# Interface mutations in a nanobody designed against a helix-turn-helix regulator

The target is a helix-turn-helix transcriptional regulator from Gammaproteobacteria. The modelled binding site runs along its C-terminal helical region and takes in a neighbouring loop and part of the N-terminal segment.

Target sequence: MATLTTNIRFIRLPEVIRTSGLSRSQIYRLCASGHFPQSVKLGEATAAWVEAEIQQWCAAQVAARNEQEAA

Starting design, a 120-residue nanobody (VHH): EVQVVESGGGLVQPGGSLRLSCAASGFSDSFSDFAVGWYRQAPGNQHERVAIIFFSFNLLYPDSVKGRFTISRDNAKNTGYLQMNSLKSEDTAVYYCAALASEDSGKAYWGQGTQVTVSS

Here is the predicted structure of the unmutated complex.
């Protein structure tokens, strides 16, 4: 049973929108306030996100909802 | 099964500090592939996420704790930490640690919580 190390995959804003369900403006607002993973600058005008961070962020949102379903 | 156990809670005076630990075990994969999240819930309040450290060591803090709380991890010890400084009465809550997967169906593995009480 081999354990695989998480590979770094960069995704651009359209895929971040599709994955997170957030709008462009929400993503930038949340990044600025420290509530969403910061982008990585890949070039002078190129920003991308680490896919695994986005997935882990999404897992964290689902986890928060599950804690609130009592009652 | 992945298990997570919190420790380090207690009673402190306003302005005080506490360090919470989040010990993880039972991985079929590696702890280093998980994010560690800290959450808190006070009676009568909604659940609040107070910090995340990703597999990459990238960090998130909400404004309510930014500058006062520091999350860290020691992958060699399978442990995450939350250093809480300048504690206020509104920080009183049960603090939970979660190990957060990215590809194991997005599953989170929770501890049972540790009580933090800030009171004079």
């Amino acid at each position: 049973m081999a354990t695989l190390t998480t590979n770094i995959r960069f995704i651009r804003l359209p895929e971040v929108i599709r994955t997170s369900g957030l709008s462009r403006s929400q993503i930038y607002r949340l990044c600025a306030s420290g509530h969403f993973p910061q982008s990585v600058k890949l070039g002078e005008a190129t920003a991308a996100w680490v896919e695994a961070e986005i997935q882990q962020w999404c897992a964290a949102q689902v986890a928060a909802r599950n804690e609130q379903e009592a009652a | 099964e992945v298990q997570v156990v919190e420790s380090g809670g207690g009673l402190v005076q306003p302005g005080g500090s506490l360090r919470l630990s989040c010990a993880a075990s039972g991985f079929s994969d590696s702890f280093s592939d998980f994010a560690v999240g800290w959450y808190r819930q006070a009676p009568g309040n909604q659940h609040e996420r107070v910090a995340i450290i990703f597999f990459s060591f990238n960090l998130l803090y909400p404004d309510s704790v930014k500058g006062r709380f520091t999350i860290s991890r020691d992958n060699a010890k399978n442990t995450g930490y939350l250093q809480m400084n300048s504690l206020k009465s509104e920080d009183t809550a049960v603090y939970y640690c979660a190990a957060l997967a990215s590809e194991d169906s997005g599953k989170a593995y929770w501890g049972q919580g540790t009580q933090v009480t800030v009171s004079s």

All structures and outcomes here are computed predictions, and none has been tested by experiment. Residues are numbered sequentially along each chain, without an antibody numbering scheme, and belong to the binder unless identified as the target's. Each trial mutates the best design so far, called the reference, and is compared with it.

In the starting design, CDR2 lies across the target's H35 to P37 loop and the helical surface around target E53, Q56 and W57. CDR1 reaches the N-terminal segment and target Q56, while CDR3 and the framework follow the helix toward target Q68.

## CDR3 and the hydrophobic face of CDR2

The A101->G variant's predicted grip on the target is about as tight as that of the starting design. A101, in CDR3, only grazes target Q56 and A59, and glycine makes similarly faint contact with these and with target Q55. The methyl group appears to contribute little, and the starting design remains the reference.

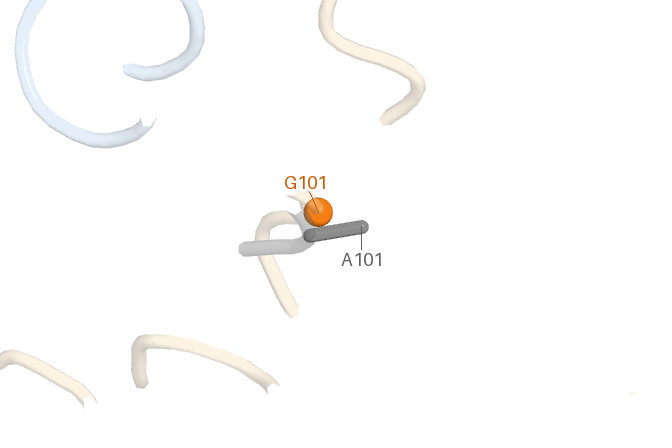
A101->G, with the old side chain gray and the new one orange; target residues, blue in the close-ups, are too distant to be drawn here. The close-ups each come from a single predicted structure, whose polar contacts are dashed; the text goes by what most predictions agree on, which may be fewer bonds.

Given A101->S, the model expects binding that is essentially unaltered. Serine brushes the same target residues as glycine, and its hydroxyl gains no hydrogen bond to them. The small side chains seem interchangeable here, and alanine stays.

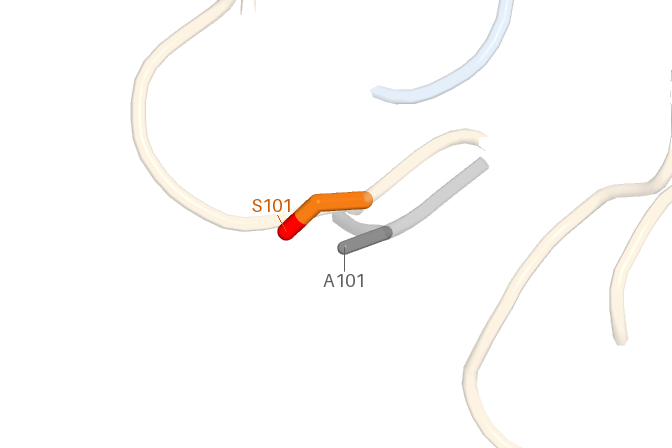
A101->S, with no target residue near enough to be drawn.

Predicted affinity for the F54->Y + L100->F variant goes down. In the reference, F54 of CDR2 sits among target P37, E53, Q56 and W57, and L100 of CDR3 rests on target A59 and A60. The variant has no reliable modelled pose. Both mutations add bulk at existing contacts, so crowding is plausible, but their effects cannot be separated and neither is kept.

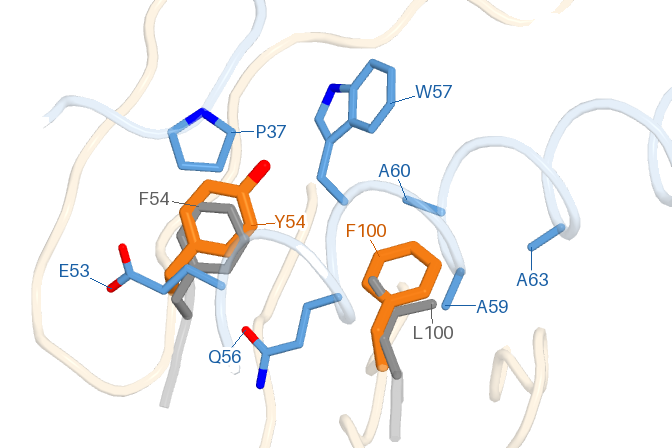
F54->Y + L100->F, with target P37, E53, Q56, W57, A59, A60 and A63.

Under L60->V, computed affinity for the target falls. L60, in CDR2, lies against target H35, F36 and P37, a stretch of loop whose rings suit a nonpolar partner. The model cannot place the variant with confidence. Valine is shorter and branches closer to the backbone, so it may fit this surface less well, and leucine is retained.

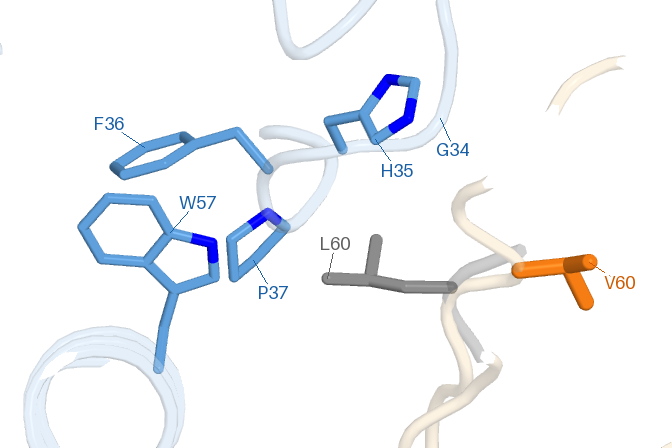
L60->V laid onto the reference pose, with target G34, H35, F36, P37 and W57.

The A101->E variant's modelled grip is looser than the reference's. Alanine makes only marginal contact with target Q56 and A59, and the variant yields no dependable structure for comparison. Since glycine and serine are tolerated, the length or negative charge of glutamate is the likely difficulty. The mutation is dropped.

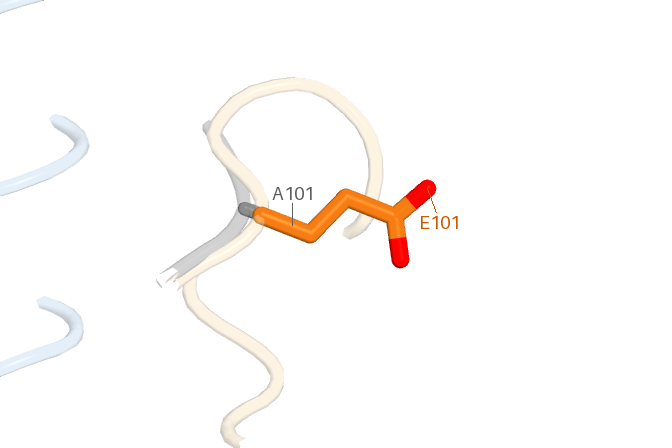
A101->E laid onto the reference pose, with no target residue close enough to be drawn.

## The surface around target Q56

Given D29->S + F54->H, the model expects binding that is greatly diminished. D29 of CDR1 touches target T3 in the reference, while F54 spans target P37 and the helix at E53, Q56 and W57. The variant's placement is uncertain. A smaller, more polar ring may serve poorly at position 54, although a cost from D29->S cannot be excluded. Both original residues stay.

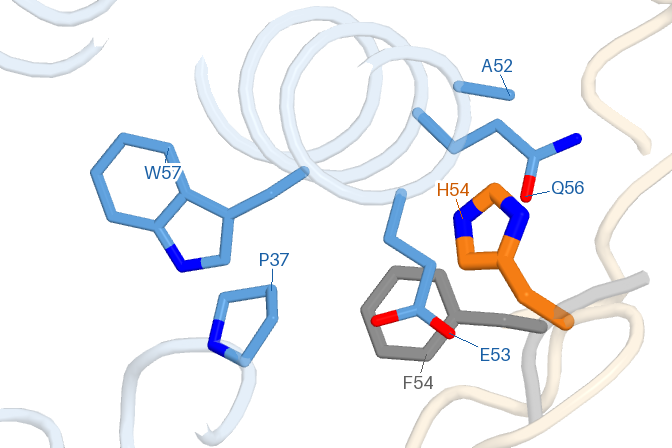
F54->H laid onto the reference pose, with target P37, A52, E53, Q56 and W57.

Predicted affinity for the F54->L variant declines. Leucine preserves hydrophobic character but lacks the flat ring that meets target P37 and W57, both of which are typically good partners for aromatic side chains. No trustworthy pose shows what leucine does instead, but the result suggests that hydrophobicity alone is insufficient. The reference is unchanged.

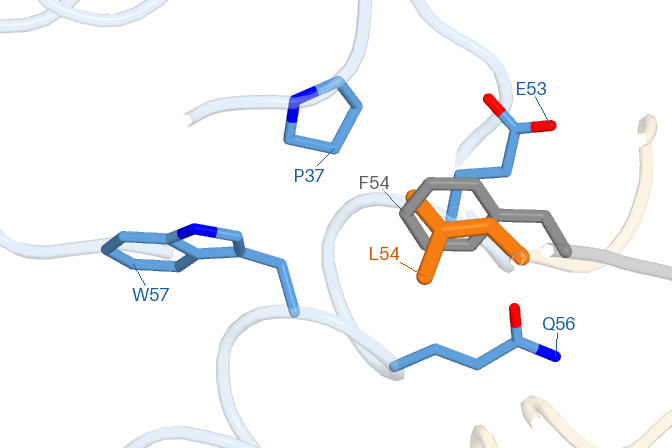
F54->L, with target P37, E53, Q56 and W57.

Under A35->N, modelled affinity drops sharply. A35, in CDR1, sits directly against target Q56, which also forms hydrogen bonds to the backbone of binder D33 and F55. The new contacts cannot be assigned, but a larger side chain could disturb this closely fitted arrangement. Alanine is kept.

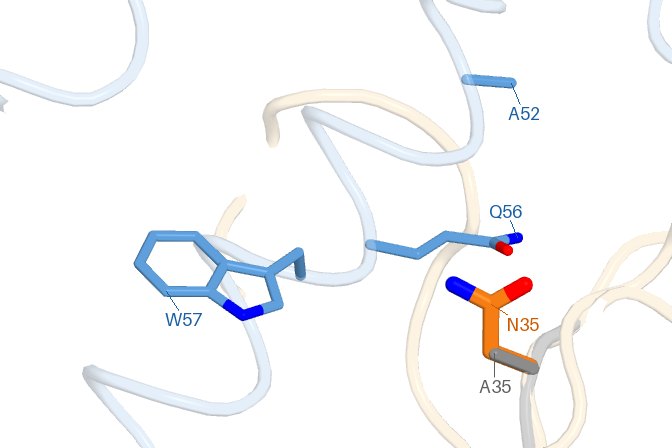
A35->N laid onto the reference pose, with target A52, Q56 and W57.

The S102->D variant is predicted to hold the target more loosely. S102 of CDR3 nestles against target A52 and Q56, and the model settles on no clear pose with aspartate. A carboxylate may be costly to shield from water here, or may be repelled by nearby target E53. The reference retains serine.

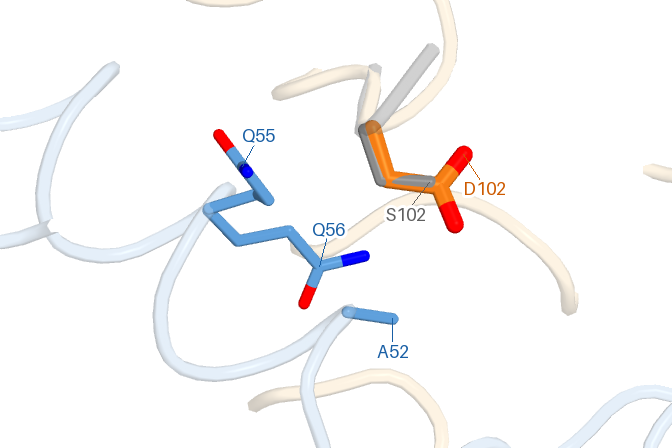
S102->D, with target A52, Q55 and Q56.

Given F54->T, the model expects much weaker binding. The variant's geometry is unresolved, but a short, polar side chain probably cannot cover the surface from target P37 to W57 as phenylalanine does. The penalty exceeds that of leucine, consistent with a position that needs nonpolar bulk and prefers an aromatic ring. F54 stays.

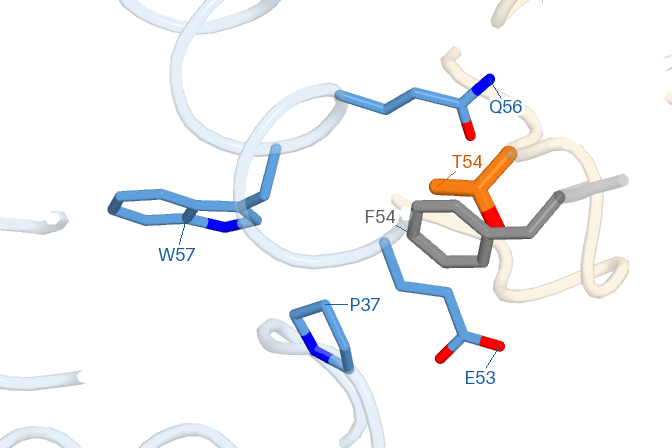
F54->T, with target P37, E53, Q56 and W57.

## CDR2 along the target loop

Predicted affinity for the L60->Y + Y61->L variant goes down. In the reference, L60 covers target H35 to P37, whereas its CDR2 neighbour Y61 only skims target S33 and G34. The variant cannot be positioned reliably. Tyrosine may be too bulky at position 60, but losing the ring at 61 could also matter, and the pair is set aside.

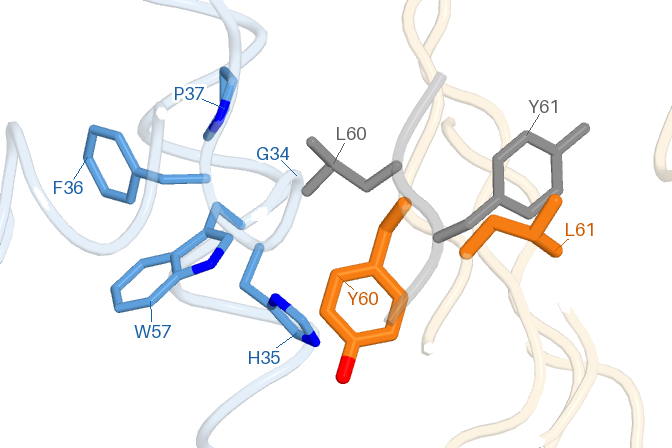
L60->Y + Y61->L, with target G34, H35, F36, P37 and W57.

Under N58->H + L60->I, computed affinity holds roughly steady. N58, in CDR2, contacts and hydrogen-bonds to target E53. Histidine gives up that bond, lies against target P37, Q38 and E53, and bonds to the backbone of target Q38. Isoleucine meets the same loop residues as leucine. This trial alone cannot distinguish neutral mutations from opposing ones, and the starting design remains the reference.

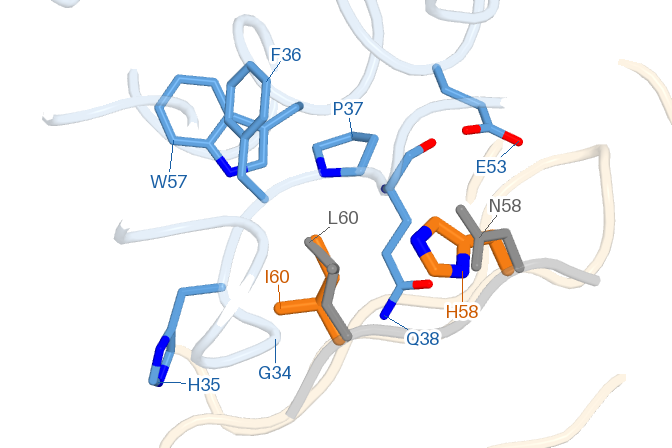
N58->H + L60->I, with target G34 to Q38, E53 and W57.

The N58->H variant's predicted grip on the target is tighter than before. Histidine again exchanges the hydrogen bond to target E53 for one to the backbone of target Q38, and its ring extends the packing to target P37 and Q38. Bridging loop and helix in this way plausibly explains the gain. Comparison with the preceding trial implies that L60->I offsets the benefit, perhaps because isoleucine, like valine, branches near the backbone. The N58->H variant becomes the reference.

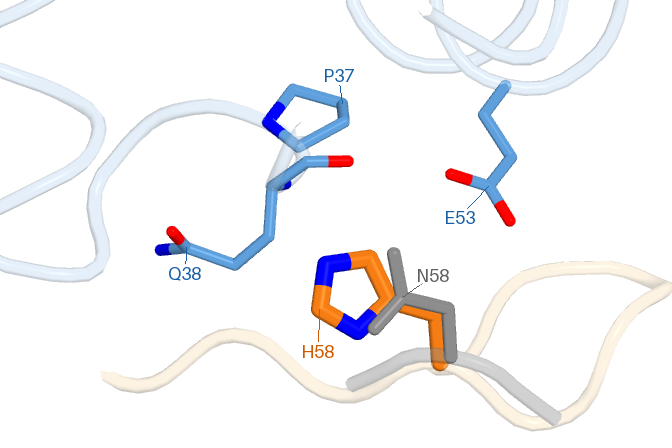
N58->H, with target P37, Q38 and E53.

## Contacts across the three CDRs

Given D33->G + F55->Y, the model expects binding that is diminished. D33 of CDR1 forms hydrogen bonds to target T5 and T6 in the reference, and glycine keeps only the backbone bond to target Q56. At position 55 in CDR2, tyrosine preserves the contacts with target V50, A52 and Q56 but loses those with target T6 and I8. Both positions thus release the N-terminal segment, and either could account for the decline. Neither mutation is carried forward.

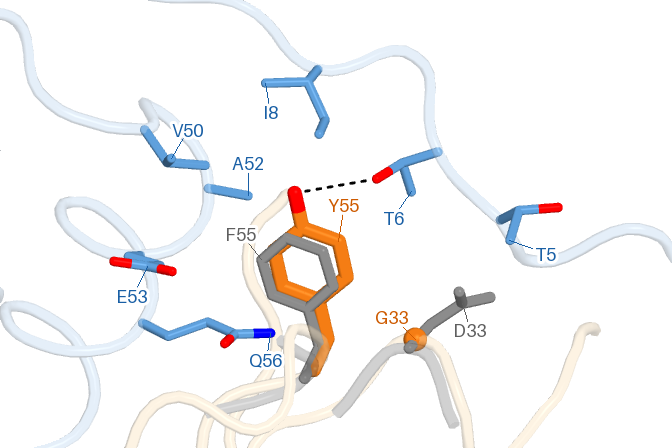
D33->G + F55->Y, with target T5, T6, I8, V50, A52, E53 and Q56.

Predicted affinity for the A35->I + Y61->F variant falls steeply. A35 abuts target Q56 in the reference, Y61 lightly touches target G34, and no credible pose emerges for the variant. Together with A35->N, the result suggests that position 35 has little room for a larger side chain, whether polar or nonpolar. Y61->F is not tested alone, however, and both mutations are dropped.

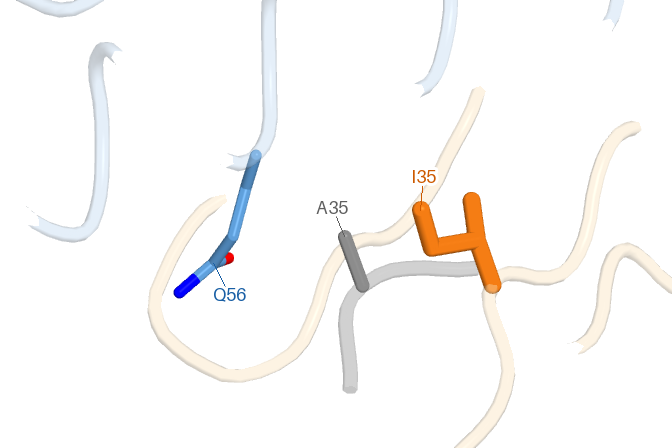
A35->I, with target Q56.

Under A101->G + E103->L, modelled affinity for the target goes up. Position 101 remains at the margin of target Q56 and A59. E103, also in CDR3, has no persistent target contact, and leucine just reaches target Q55. Elsewhere, D33 loses a hydrogen bond to target T6, and framework Y39 loses its bond to the backbone of target A60 and its packing against target A64.

These contacts do not explain the gain. The neutral result for A101->G in the starting design points toward E103->L, possibly through removal of a negative charge, but the mutations may also act together. Both join H58 in the new reference.

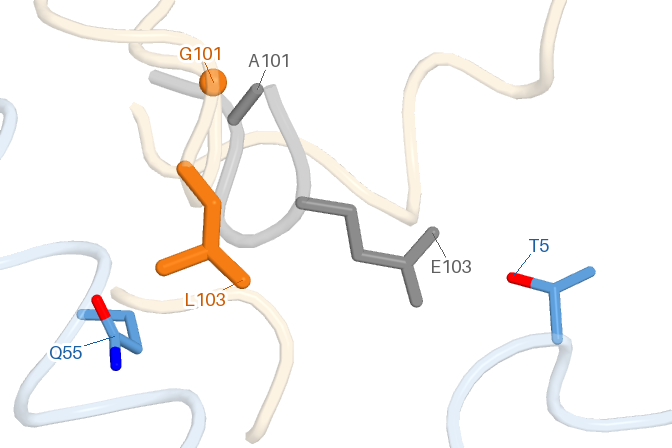
A101->G + E103->L, with target T5 and Q55.

The L60->Q variant's computed grip is far looser than the reference's. Leucine now rests on target G34, F36 and P37. Glutamine contacts target H35 and F36 and hydrogen-bonds to the backbone of the latter, but leaves target G34 and P37. The added bond apparently cannot repay the lost nonpolar packing and the cost of removing water from an amide. L60 stays.

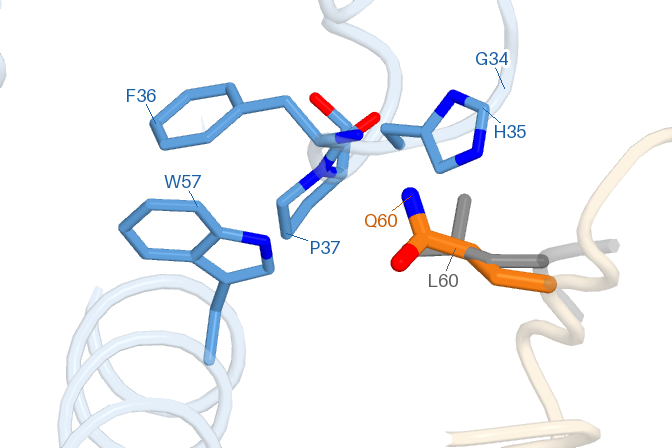
L60->Q, with target G34, H35, F36, P37 and W57.

Given F34->Y, the model expects binding that is improved. Either ring at this CDR1 position makes only glancing contact with target Q56, so direct contacts offer no explanation. The changes appear nearby, where D33 gains a hydrogen bond to the backbone of target L4, and both D33 and F55 come to lie against that residue. Tyrosine may act indirectly, by adjusting how CDR1 meets the N-terminal segment. This variant becomes the reference.

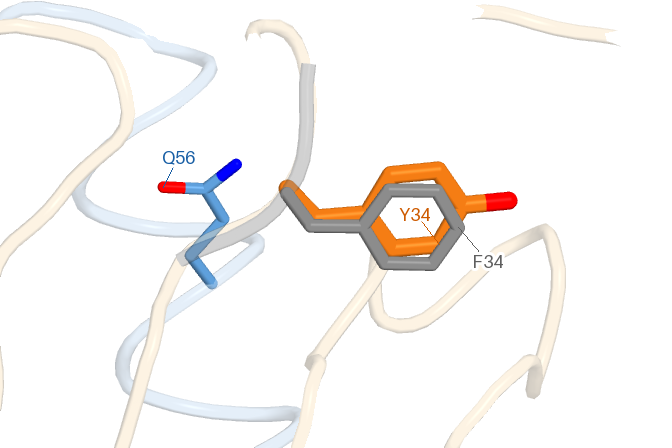
F34->Y, with target Q56.

Predicted affinity for the H58->R variant goes down. Arginine still lies along target P37, Q38 and E53 and adds a salt bridge to target E53. However, the hydrogen bond to the backbone of target Q38 disappears, as does a distant one between the backbone of binder H47 and target Q68. The compact histidine ring seems to suit the loop better than a long, flexible cation, even one with a charge partner. H58 is retained.

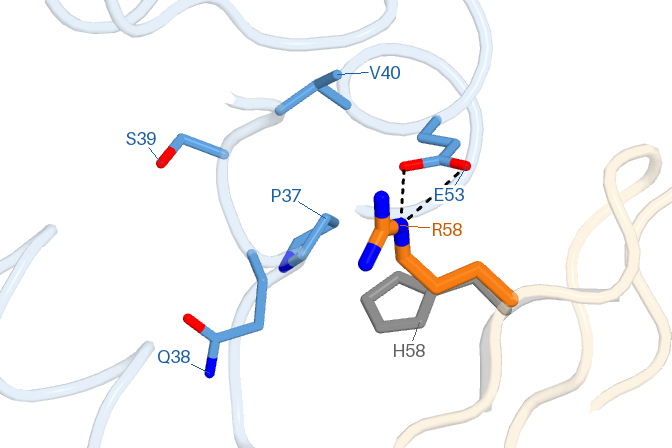
H58->R, with target P37, Q38, S39, V40 and E53.

## The interface as a whole

The best design in the series carries F34->Y + N58->H + A101->G + E103->L. It is predicted to bind far better than the starting design, and its interface is modelled with confidence.

Final sequence: EVQVVESGGGLVQPGGSLRLSCAASGFSDSFSDYAVGWYRQAPGNQHERVAIIFFSFHLLYPDSVKGRFTISRDNAKNTGYLQMNSLKSEDTAVYYCAALGSLDSGKAYWGQGTQVTVSS

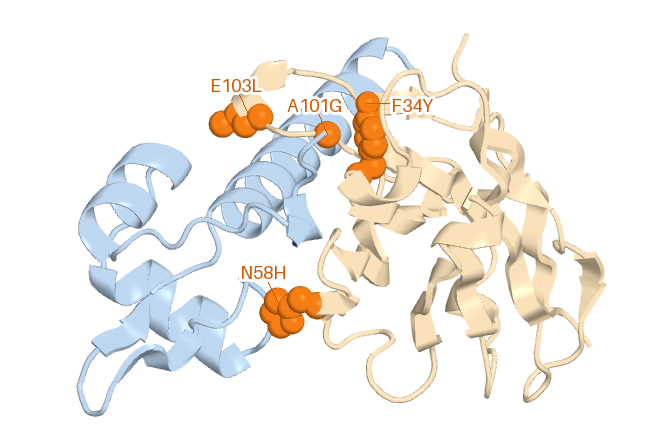
The final complex, with the target pale blue, the binder pale orange and the side chains that differ from the start as orange spheres.

In the final model, L103 rests against target C58, and the backbones of L103 and D104 form hydrogen bonds with target Q55. The framework also takes part. Y39 again contacts target A60 and A64, R49 bonds to target Q61, and K66 bonds to the backbone of target S33. Q46, H47 and W110 together cover target A63, E67 and Q68. None of these framework positions is varied, so their individual importance is unknown.

Against this target, the predictions favor a closely fitted, largely nonpolar CDR2 across the loop and adjoining helix. That means phenylalanine at 54 against target P37 and W57, leucine at 60 against target F36 and P37, and histidine at 58 to reach the backbone of target Q38. They also favor keeping D33 and F55 together at the N-terminal segment, with tyrosine at 34 as apparent indirect support. Around target Q56, small residues fare best among those tried: alanine at 35, serine at 102, and glycine, alanine or serine at 101. Leucine is preferred to glutamate at 103, at least alongside G101.

The predictions disfavor added bulk at 35, acidic side chains at 101 or 102, nonaromatic replacements at 54, and polar or beta-branched residues at 60. A new hydrogen bond or salt bridge is not enough by itself, since glutamine at 60 and arginine at 58 each gain such an interaction, give up existing contacts and lower the predicted affinity.